# Mutating a minibinder against a Bacillaceae phosphodiester glycosidase family protein

The target is a phosphodiester glycosidase family protein from Bacillaceae, or possibly one domain of it.

Target sequence: MTKLYSYKEPTVIVGSAQFKVRMIETPLNNIKTETINKPISQTNYSGINGGFFVGNYTSPPKRGDSIAWSYNDQGTGENHNYNGSASKQESRKTFVVYQEGNFYFGDTMNAKNITEVKNKFPQVREAIGGIGLESSDWGSDLAYYGPSQRTFMAFDETSKRFGYLIISPERINIPAVKSILLQIGLDSKNAVVLDGSGSTALSIPEYKFFGENRYIFNMIRLRRLQR

Starting binder: MDFFKKMKANISSDKDVEKVVEQLIKEFKEVIKNAGKYGDKDELEKKARKLFRTYHDFADKFNDGQKKKVLKLMKELLKKLQ

Modelled complex:
Amino acid sequence: MTKLYSYKEPTVIVGSAQFKVRMIETPLNNIKTETINKPISQTNYSGINGGFFVGNYTSPPKRGDSIAWSYNDQGTGENHNYNGSASKQESRKTFVVYQEGNFYFGDTMNAKNITEVKNKFPQVREAIGGIGLESSDWGSDLAYYGPSQRTFMAFDETSKRFGYLIISPERINIPAVKSILLQIGLDSKNAVVLDGSGSTALSIPEYKFFGENRYIFNMIRLRRLQR
Amino acid sequence: MDFFKKMKANISSDKDVEKVVEQLIKEFKEVIKNAGKYGDKDELEKKARKLFRTYHDFADKFNDGQKKKVLKLMKELLKKLQ
């Protein structure tokens, strides 16, 4: 049986520190947004935590707060169609998996809601709202330069066929996320930052990190581990 | 980087791994040496990303000593990008 993913622990350099990030590489057609409304540790799914949500971390979230949308949502929960809420939508960098013919591709765009994504990508299959890697994408210098545990994802610009699901349990700021993406051969223009801090989590047979084991709205999961 | 693509498909021995490490070190040193020639930081960044990607593609086959040698060069190249 051949794995549909590669798990790696690249050593990265931030200032004077060296440490490992945790990374899943998988084909883009193997990525699914999944509404779970529970800790990842209470699922049998592999993947990372998803985008922002509104909740208290100890019970099912009140709602999503980032686009968390799958075309075929025969999963466990309802999509969240907005960056923000229905009444207060915000333009945020959104990771898109779309289909052309028999192939799946990655891209990013600023979007307020899933309708804007569908207008640009009529065959969108997955959409995940996050925050971009530039200072202008963040509300303040304090937010941009503040260290935290981080979850981020990117697609491979060269092939446009692979996605990368990445966490840093080490506390880092956004400039460090940009540098780490470069150090693993990816481009920050093709990446989004997802929910972080205590929500940071990755689960794969090789490695499990559940952060504070929060109830979260959504995860980014692998559809299959093997062929 | 035709050498690396061919080697990715054909690597089978410690001797093959050593050839990859030696070529990678050579290419890192060349980019570091020529950092001022690339016009601007975007061009240097493109060259660095390609080398970092190549390291990442082979690192699971490298021993600790080989990784340490390349990581030292990565530090040097990252300083050039500042």
């Amino acid at each position: 049986m051949t794995k549909l993913y590669s798990y790696k622990e690249p050593t990265v350099i931030v200032g004077s520190a060296q440490f490992k990030v945790r990374m899943i590489e998988t084909p883009l057609n193997n990525i699914k947004t999944e509404t779970i409304n529970k800790p990842i540790s209470q699922t049998n799914y592999s993947g990372i935590n998803g985008g922002f949500f509104v909740g208290n971390y100890t019970s099912p979230p009140k709602r999503g707060d980032s686009i968390a949308w799958s075309y075929n949502d025969q999963g466990t929960g309802e999509n969240h169609n907005y960056n923000g809420s229905a009444s207060k939508q915000e333009s945020r960098k959104t990771f898109v998996v779309y289909q052309e013919g028999n192939f799946y591709f990655g891209d990013t765009m600023n979007a307020k809601n899933i309708t804007e994504v569908k207008n640009k990508f009529p065959q969108v299959r997955e959409a995940i709202g996050g925050i971009g890697l530039e200072s202008s994408d963040w509300g303040s210098d304090l937010a941009y330069y503040g260290p935290s545990q981080r979850t981020f994802m990117a697609f491979d610009e060269t092939s446009k066929r692979f996605g990368y699901l990445i966490i840093s349990p080490e506390r880092i700021n956004i400039p460090a996320v940009k540098s780490i993406l470069l150090q693993i051969g990816l481009d920050s223009k093709n990446a989004v930052v997802l929910d972080g801090s205590g929500s940071t989590a990755l689960s794969i047979p090789e490695y499990k990190f559940f952060g504070e084991n929060r109830y979260i709205f959504n995860m980014i999961r692998l559809r299959r581990l093997q062929r | 980087m035709d050498f690396f693509k061919k080697m990715k498909a054909n690597i089978s021995s410690d001797k093959d791994v050593e050839k990859v490490v030696e070529q990678l070190i050579k290419e890192f040193k060349e980019v570091i040496k020529n950092a001022g020639k690339y016009g601007d930081k975007d061009e240097l960044e493109k060259k660095a990303r390609k080398l970092f990607r190549t390291y990442h593609d082979f690192a699971d086959k490298f021993n600790d000593g080989q990784k340490k040698k390349v990581l030292k060069l990565m530090k040097e190249l990252l300083k050039k990008l500042q």

Every complex here is a computed model, so structures and binding outcomes alike are predictions rather than measurements.

## Trial 1: Ala9 to Glu

Ala9, in the binder's first helix, makes no lasting contact with the target. For predicted binding, mutating it to Glu is neutral. The glutamate finds no partner either, which probably explains why the added charge matters so little. The starting design remains the current lead.

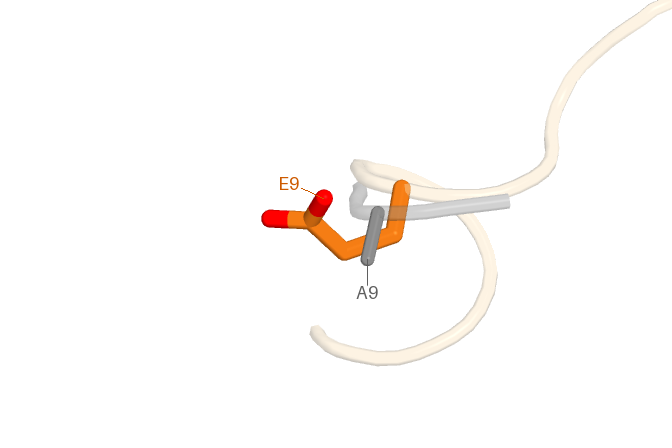
Ala9 to Glu, with no target residue near enough to draw; close-ups show old side chains in gray, new ones in orange and target residues in blue. Each close-up shows one of several predicted models, with close polar atoms joined by dashes; a bond that most other predictions lack is treated as absent in the text.

## Trial 2: Glu45 to Arg, Arg49 to Gln, Asp57 to Glu

All three sit in the binder's third helix. Glu45 rests on the target's Leu182, and Asp57 has no steady partner. Arg49 lies against target Leu182, Gly185 and Asp187, hydrogen-bonds to the Leu186 backbone and forms a salt bridge with Asp187.

The combination is predicted to be unfavorable and is dropped. Arg45 still meets Leu182, Glu57 stays unengaged, and Gln49 keeps the backbone bond but loses Asp187. A neutral amide cannot replace a salt bridge, a plausible cause that this trial does not isolate.

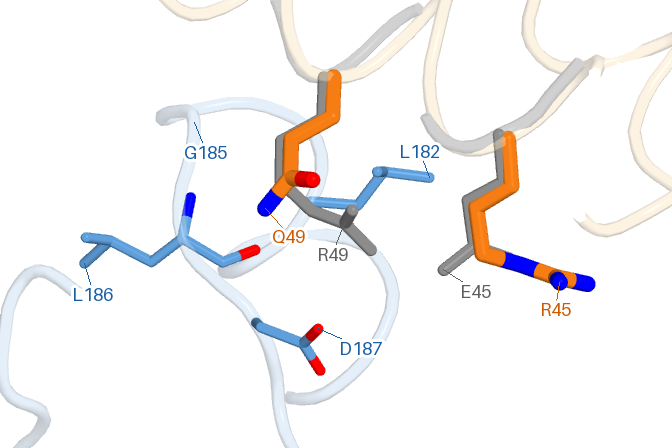
Arg49 to Gln and Glu45 to Arg, beside target Leu182, Gly185, Leu186 and Asp187.

## Trial 3: Met74 to Arg

Met74, in the binder's fourth helix, leans on the target's Gln183. With Arg here, the binder is predicted to hold the target more firmly, and this becomes the current lead.

Arg74 keeps that contact and adds hydrogen bonds to the backbones of target Thr11 and Gln183. Its long side chain ends in donors suited to backbone carbonyls, which methionine lacks. That apparently outweighs two losses: binder Arg49's bond to target Leu186, and binder Leu78's contact with target Ile13.

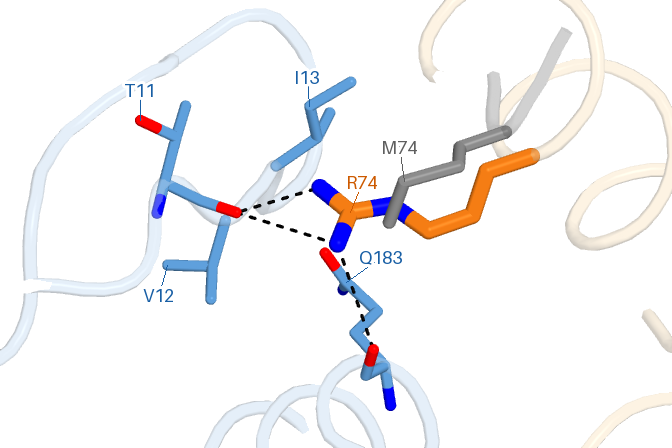
Met74 to Arg, with target Thr11, Val12, Ile13 and Gln183.

## Trial 4: Thr54 to Ala, His56 to Val, Lys75 to Asp

In the current lead's third helix, Thr54 has no steady contact, while His56 sits against target Met23 and Ile184. Lys75, in the fourth helix, touches target Ile13.

For this variant, predicted binding improves, and all three mutations carry forward. Val56 nestles against target Pro10 and Ile184, Ala54 remains unengaged, and Asp75 only grazes Ile13. Binder Arg53 trades its hydrogen bond with target Tyr164 for packing there and a bond to the Ile184 backbone. Less promisingly, binder Arg74 loses its bond to target Gln183, and binder Asp57 approaches the like-charged target Glu25. Valine may suit its nonpolar neighbors better than histidine does, but no single mutation can take the credit.

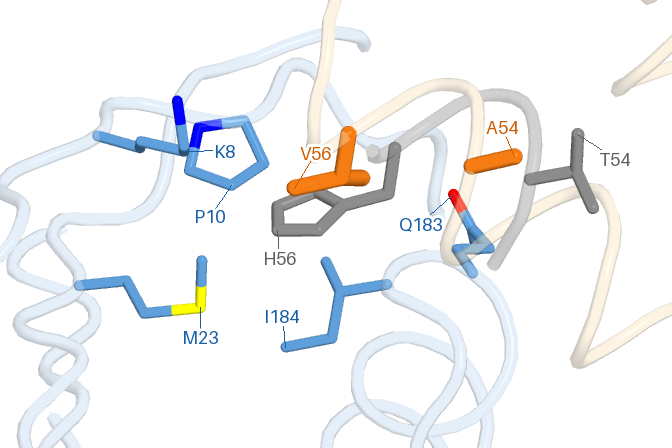
His56 to Val and Thr54 to Ala, with target Lys8, Pro10, Met23, Gln183 and Ile184.

## Trial 5: Phe52 to Pro, Leu71 to Lys, Leu78 to Val

Binder Phe52 (third helix) and Leu78 (fourth) both press against target Leu182 and Gln183, while Leu71 (fourth) touches target Thr11. These mutations yield a binder expected to grip far less firmly than the current lead, so they are discarded.

Pro52, Val78 and the binder's Arg49 all lose Leu182. New hydrogen bonds, from Lys71 to target Gln18 and binder Gln82 to target Ser179, do not compensate. Uncovering the hydrophobic Leu182 is probably costly, and proline may also distort the helix.

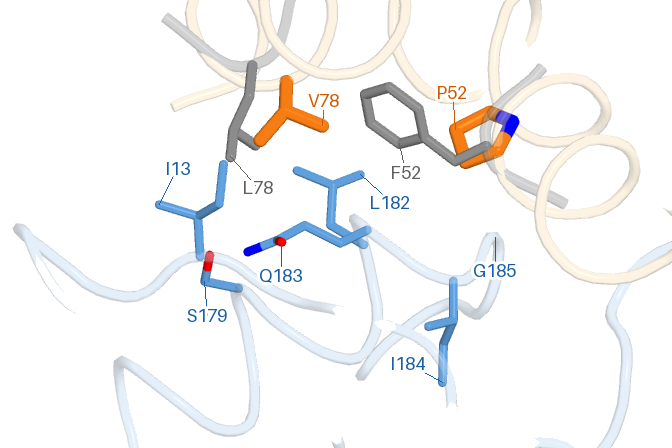
Phe52 to Pro and Leu78 to Val, with target Ile13, Ser179 and Leu182 through Gly185.

## Trial 6: Glu45 to Asp

Binder Glu45 reaches the target's Leu182. The computed call for Asp is a loss, and Glu stays. Shorter by one carbon, Asp45 makes no steady contact, and binder Arg49 loses the salt bridge it makes with target Glu157 in the current lead. Since the charge is unchanged, the shorter reach or its effect on Arg49 may be responsible.

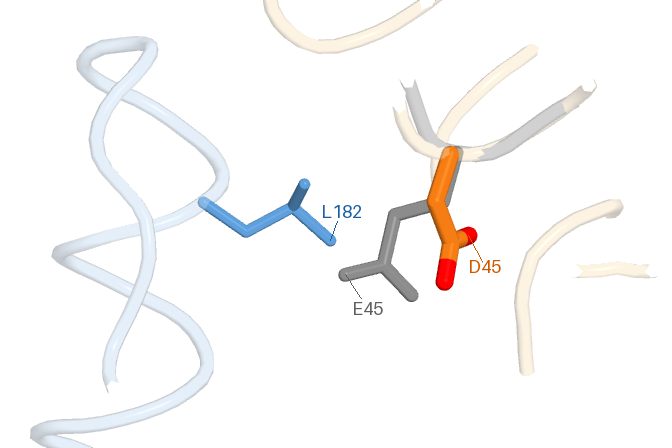
Glu45 to Asp, near target Leu182.

## Trial 7: Arg53 to Met, Asp75 to Val, Leu78 to Gly

Binder Arg53 lies along target Tyr164 and Gly185 and hydrogen-bonds to the Ile184 backbone. Asp75 skims target Ile13, and Leu78 covers target Leu182 and Gln183. For modeled binding, the set is strongly detrimental and is not kept.

Met53 retains the packing and adds target Leu186, but cannot donate the hydrogen bond. Val75 still only skims Ile13. Gly78 touches nothing, and binder Glu45 also leaves Leu182. The lost bond, the missing leucine and glycine's poor fit in helices could all contribute.

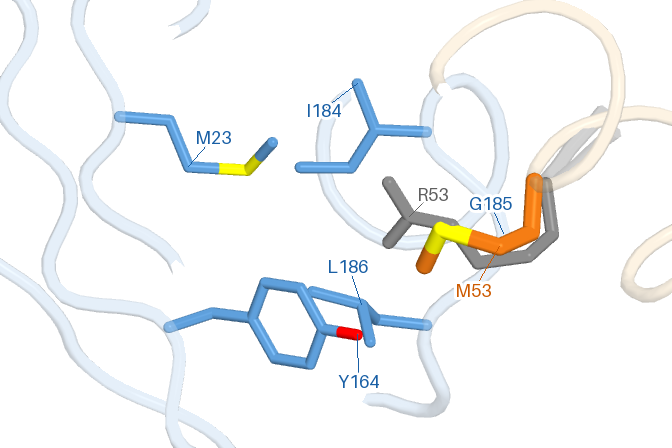
Arg53 to Met, with target Met23, Tyr164, Ile184, Gly185 and Leu186.

## Trial 8: Glu45 to Val, Arg49 to His, Val56 to Trp

Binder Glu45 touches target Leu182, and Val56 meets target Pro10 and Ile184. Arg49 stretches across target Leu182 and Gly185 through Asp187, forming salt bridges with Glu157 and Asp187.

The prediction is highly unfavorable, and the current lead stands. The model cannot place this binder reliably, so there are no new contacts to interpret. Histidine may be too short and weakly charged for the acidic pair, or tryptophan too bulky, but these are guesses.

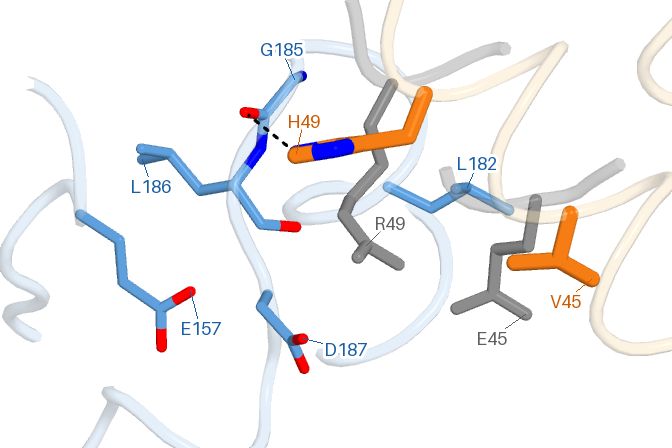
Arg49 to His and Glu45 to Val, with target Glu157, Leu182, Gly185, Leu186 and Asp187.

## Trial 9: Ala9 to Glu, Ile25 to Val, Asp42 to Glu

These residues lie in the binder's first, second and third helices respectively, and none steadily touches the target. With all three mutated, the binder is predicted to hold on about as firmly, so none is adopted. Only Glu42 gains a partner, forming a salt bridge with target Lys189. Such peripheral pairs often add little, perhaps because water already satisfies both charges.

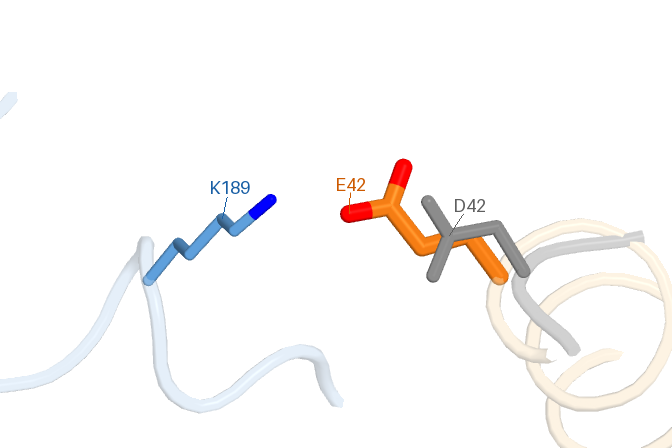
Asp42 to Glu, beside target Lys189.

## Trial 10: Glu45 to Ile

Binder Glu45 again starts against target Leu182. For the Ile variant, predicted binding persists essentially unchanged, and Glu is retained. Ile45 just brushes Leu182, while binder Arg53 swaps its bond to the target's Ile184 backbone for a salt bridge with Glu25 and a hydrogen bond to Tyr164. Position 45 therefore seems to need neither charge nor close packing, so the penalty for Asp may have more to do with disturbing Arg49.

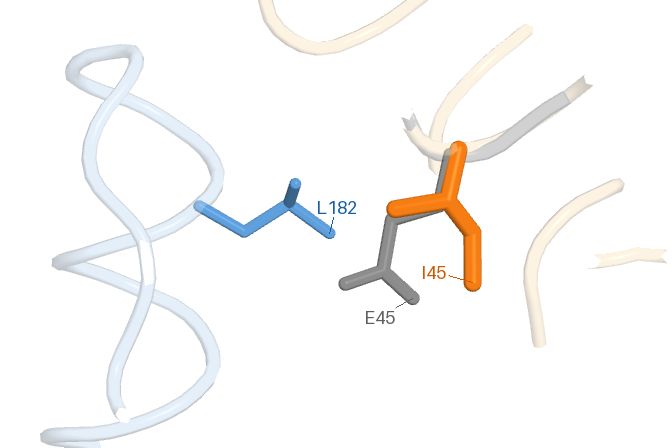
Glu45 to Ile, near target Leu182.

## Trial 11: Leu81 to Ala

Leu81, near the end of the binder's fourth helix, contacts target Leu182. Ala yields a binder expected to grip about as firmly as the current lead, which stays. Ala81 scarcely reaches Leu182. Binder Arg53 gains bonds to target Glu25 and Tyr164, while binder Glu45 nears the like-charged target Asp187. These shifts may balance, or Leu81 may simply contribute little.

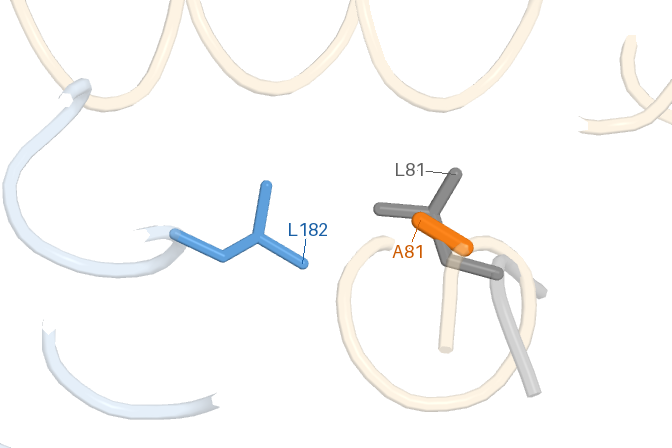
Leu81 to Ala, near target Leu182.

## Trial 12: Phe52 to Ile

Binder Phe52 spans target Leu182 and Gln183. The predicted call for Ile is a loss, so Phe stays. Ile52 contacts target Ile184 and Gly185 instead, and binder Val56 loses target Pro10, although binder Arg74 regains its bond to the target's Gln183 backbone. Hydrophobicity alone seems insufficient: isoleucine branches close to the backbone and probably lacks the necessary reach.

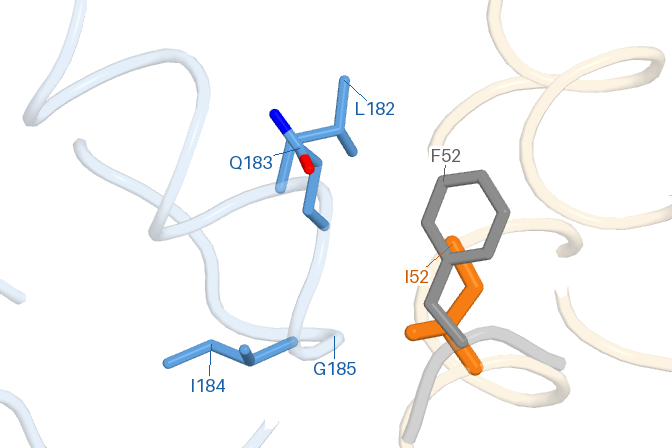
Phe52 to Ile, with target Leu182, Gln183, Ile184 and Gly185.

## Trial 13: Arg53 to Lys, Leu71 to Ile, Arg74 to Lys

Binder Arg53 contacts target Tyr164 and Gly185 and bonds to the Ile184 backbone. Leu71 rests on target Thr11, whose backbone accepts a hydrogen bond from Arg74. For predicted binding, these conservative mutations are detrimental, and they are set aside.

Ile71 and Lys74 preserve the Thr11 contacts, and Lys74 also bonds to target Gln183. Lys53 pairs with target Glu25 but loses Tyr164 and Ile184. Binder Arg49 regains its bond to target Leu186 but loses Glu157, and binder Leu78 again meets target Ile13. Lysine may be a poor substitute for arginine's broad, flat tip at position 53, though the cause is not isolated.

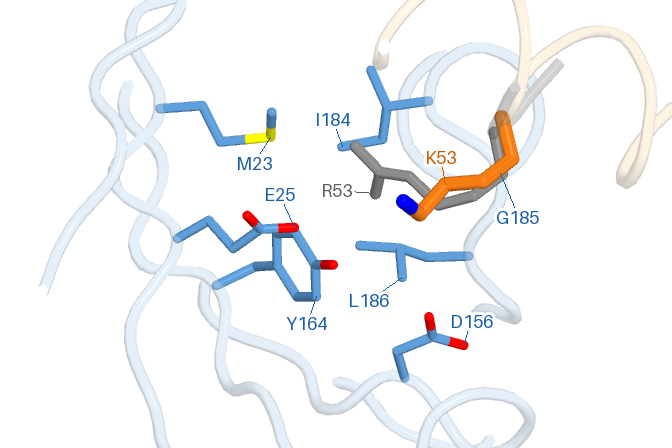
Arg53 to Lys, with target Met23, Glu25, Asp156, Tyr164 and Ile184 through Leu186.

## Trial 14: Phe52 to Met

Binder Phe52 covers target Leu182 and Gln183. Met has no clear predicted effect, and the current lead is unchanged. Met52 keeps both contacts; elsewhere, binder Arg74 gains a hydrogen bond to Gln183 and binder Glu45 slips off Leu182. Taken with Ile and Pro, this suggests that position 52 needs nonpolar reach more than an aromatic ring.

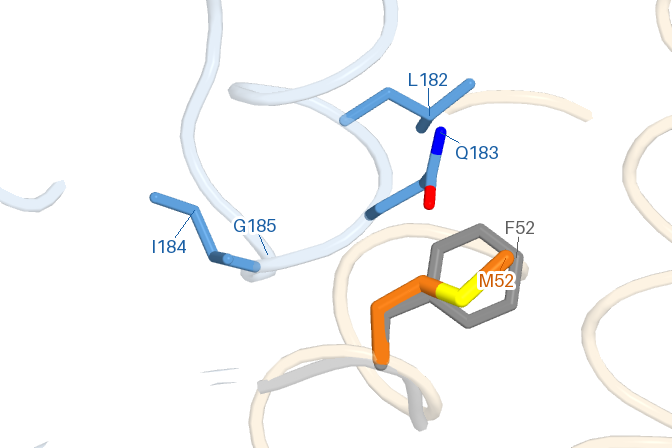
Phe52 to Met, with target Leu182, Gln183, Ile184 and Gly185.

## Trial 15: Asp75 to Asn

Binder Asp75 lies at the fringe of target Ile13. With Asn, the binder is predicted to hold the target about as firmly, so Asp stays. Asn75 settles closer against Ile13, but neither that contact nor the negative charge appears to matter much.

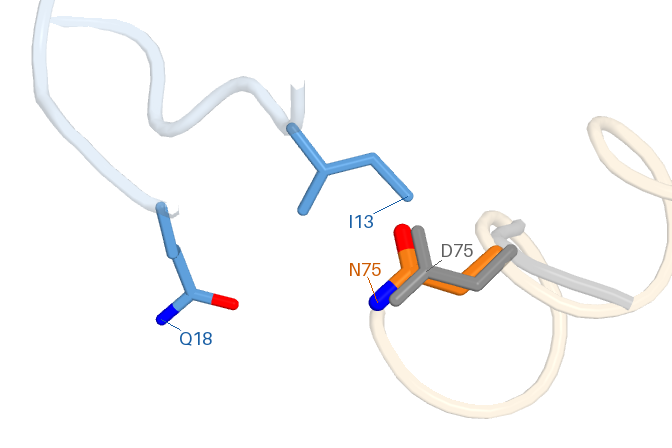
Asp75 to Asn, with target Ile13 and Gln18.

## The best design and what the target wants

The best design, from trial 4, carries Thr54 to Ala, His56 to Val, Met74 to Arg and Lys75 to Asp. Its interface is confidently modeled, and it is predicted to bind far better than the starting design.

Final binder: MDFFKKMKANISSDKDVEKVVEQLIKEFKEVIKNAGKYGDKDELEKKARKLFRAYVDFADKFNDGQKKKVLKLRDELLKKLQ

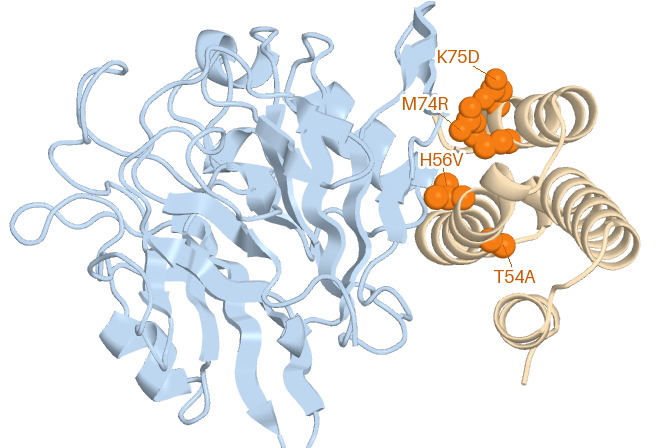
The final complex, with the target pale blue, the binder pale orange and side chains that differ from the start as orange spheres.

The predictions favor a binder whose third and fourth helices cover the target's Leu182 to Gly185 with nonpolar side chains. Binder position 52 wants Phe or Met, while Leu78 and the compact Val56 look worth keeping, though both were tested only in combination.

Around that patch, the models favor long, positive hydrogen-bond donors. Binder Arg74, which reaches the target's Thr11 backbone, is the one gain traced to a single mutation. Combined trials also support Arg49, facing target Glu157 and Asp187, and Arg53, by target Tyr164 and Ile184. Binder Asp60 adds a salt bridge to target Lys8, but is untested.

Binder positions 9, 25, 42, 75 and 81 tolerate at least some change, and 45 accepts Ile. The predictions argue against Asp at 45 and Ile at 52 and, less directly, against proline at 52, shrinking Leu78, bulk at 56, or replacing Arg49 or Arg53.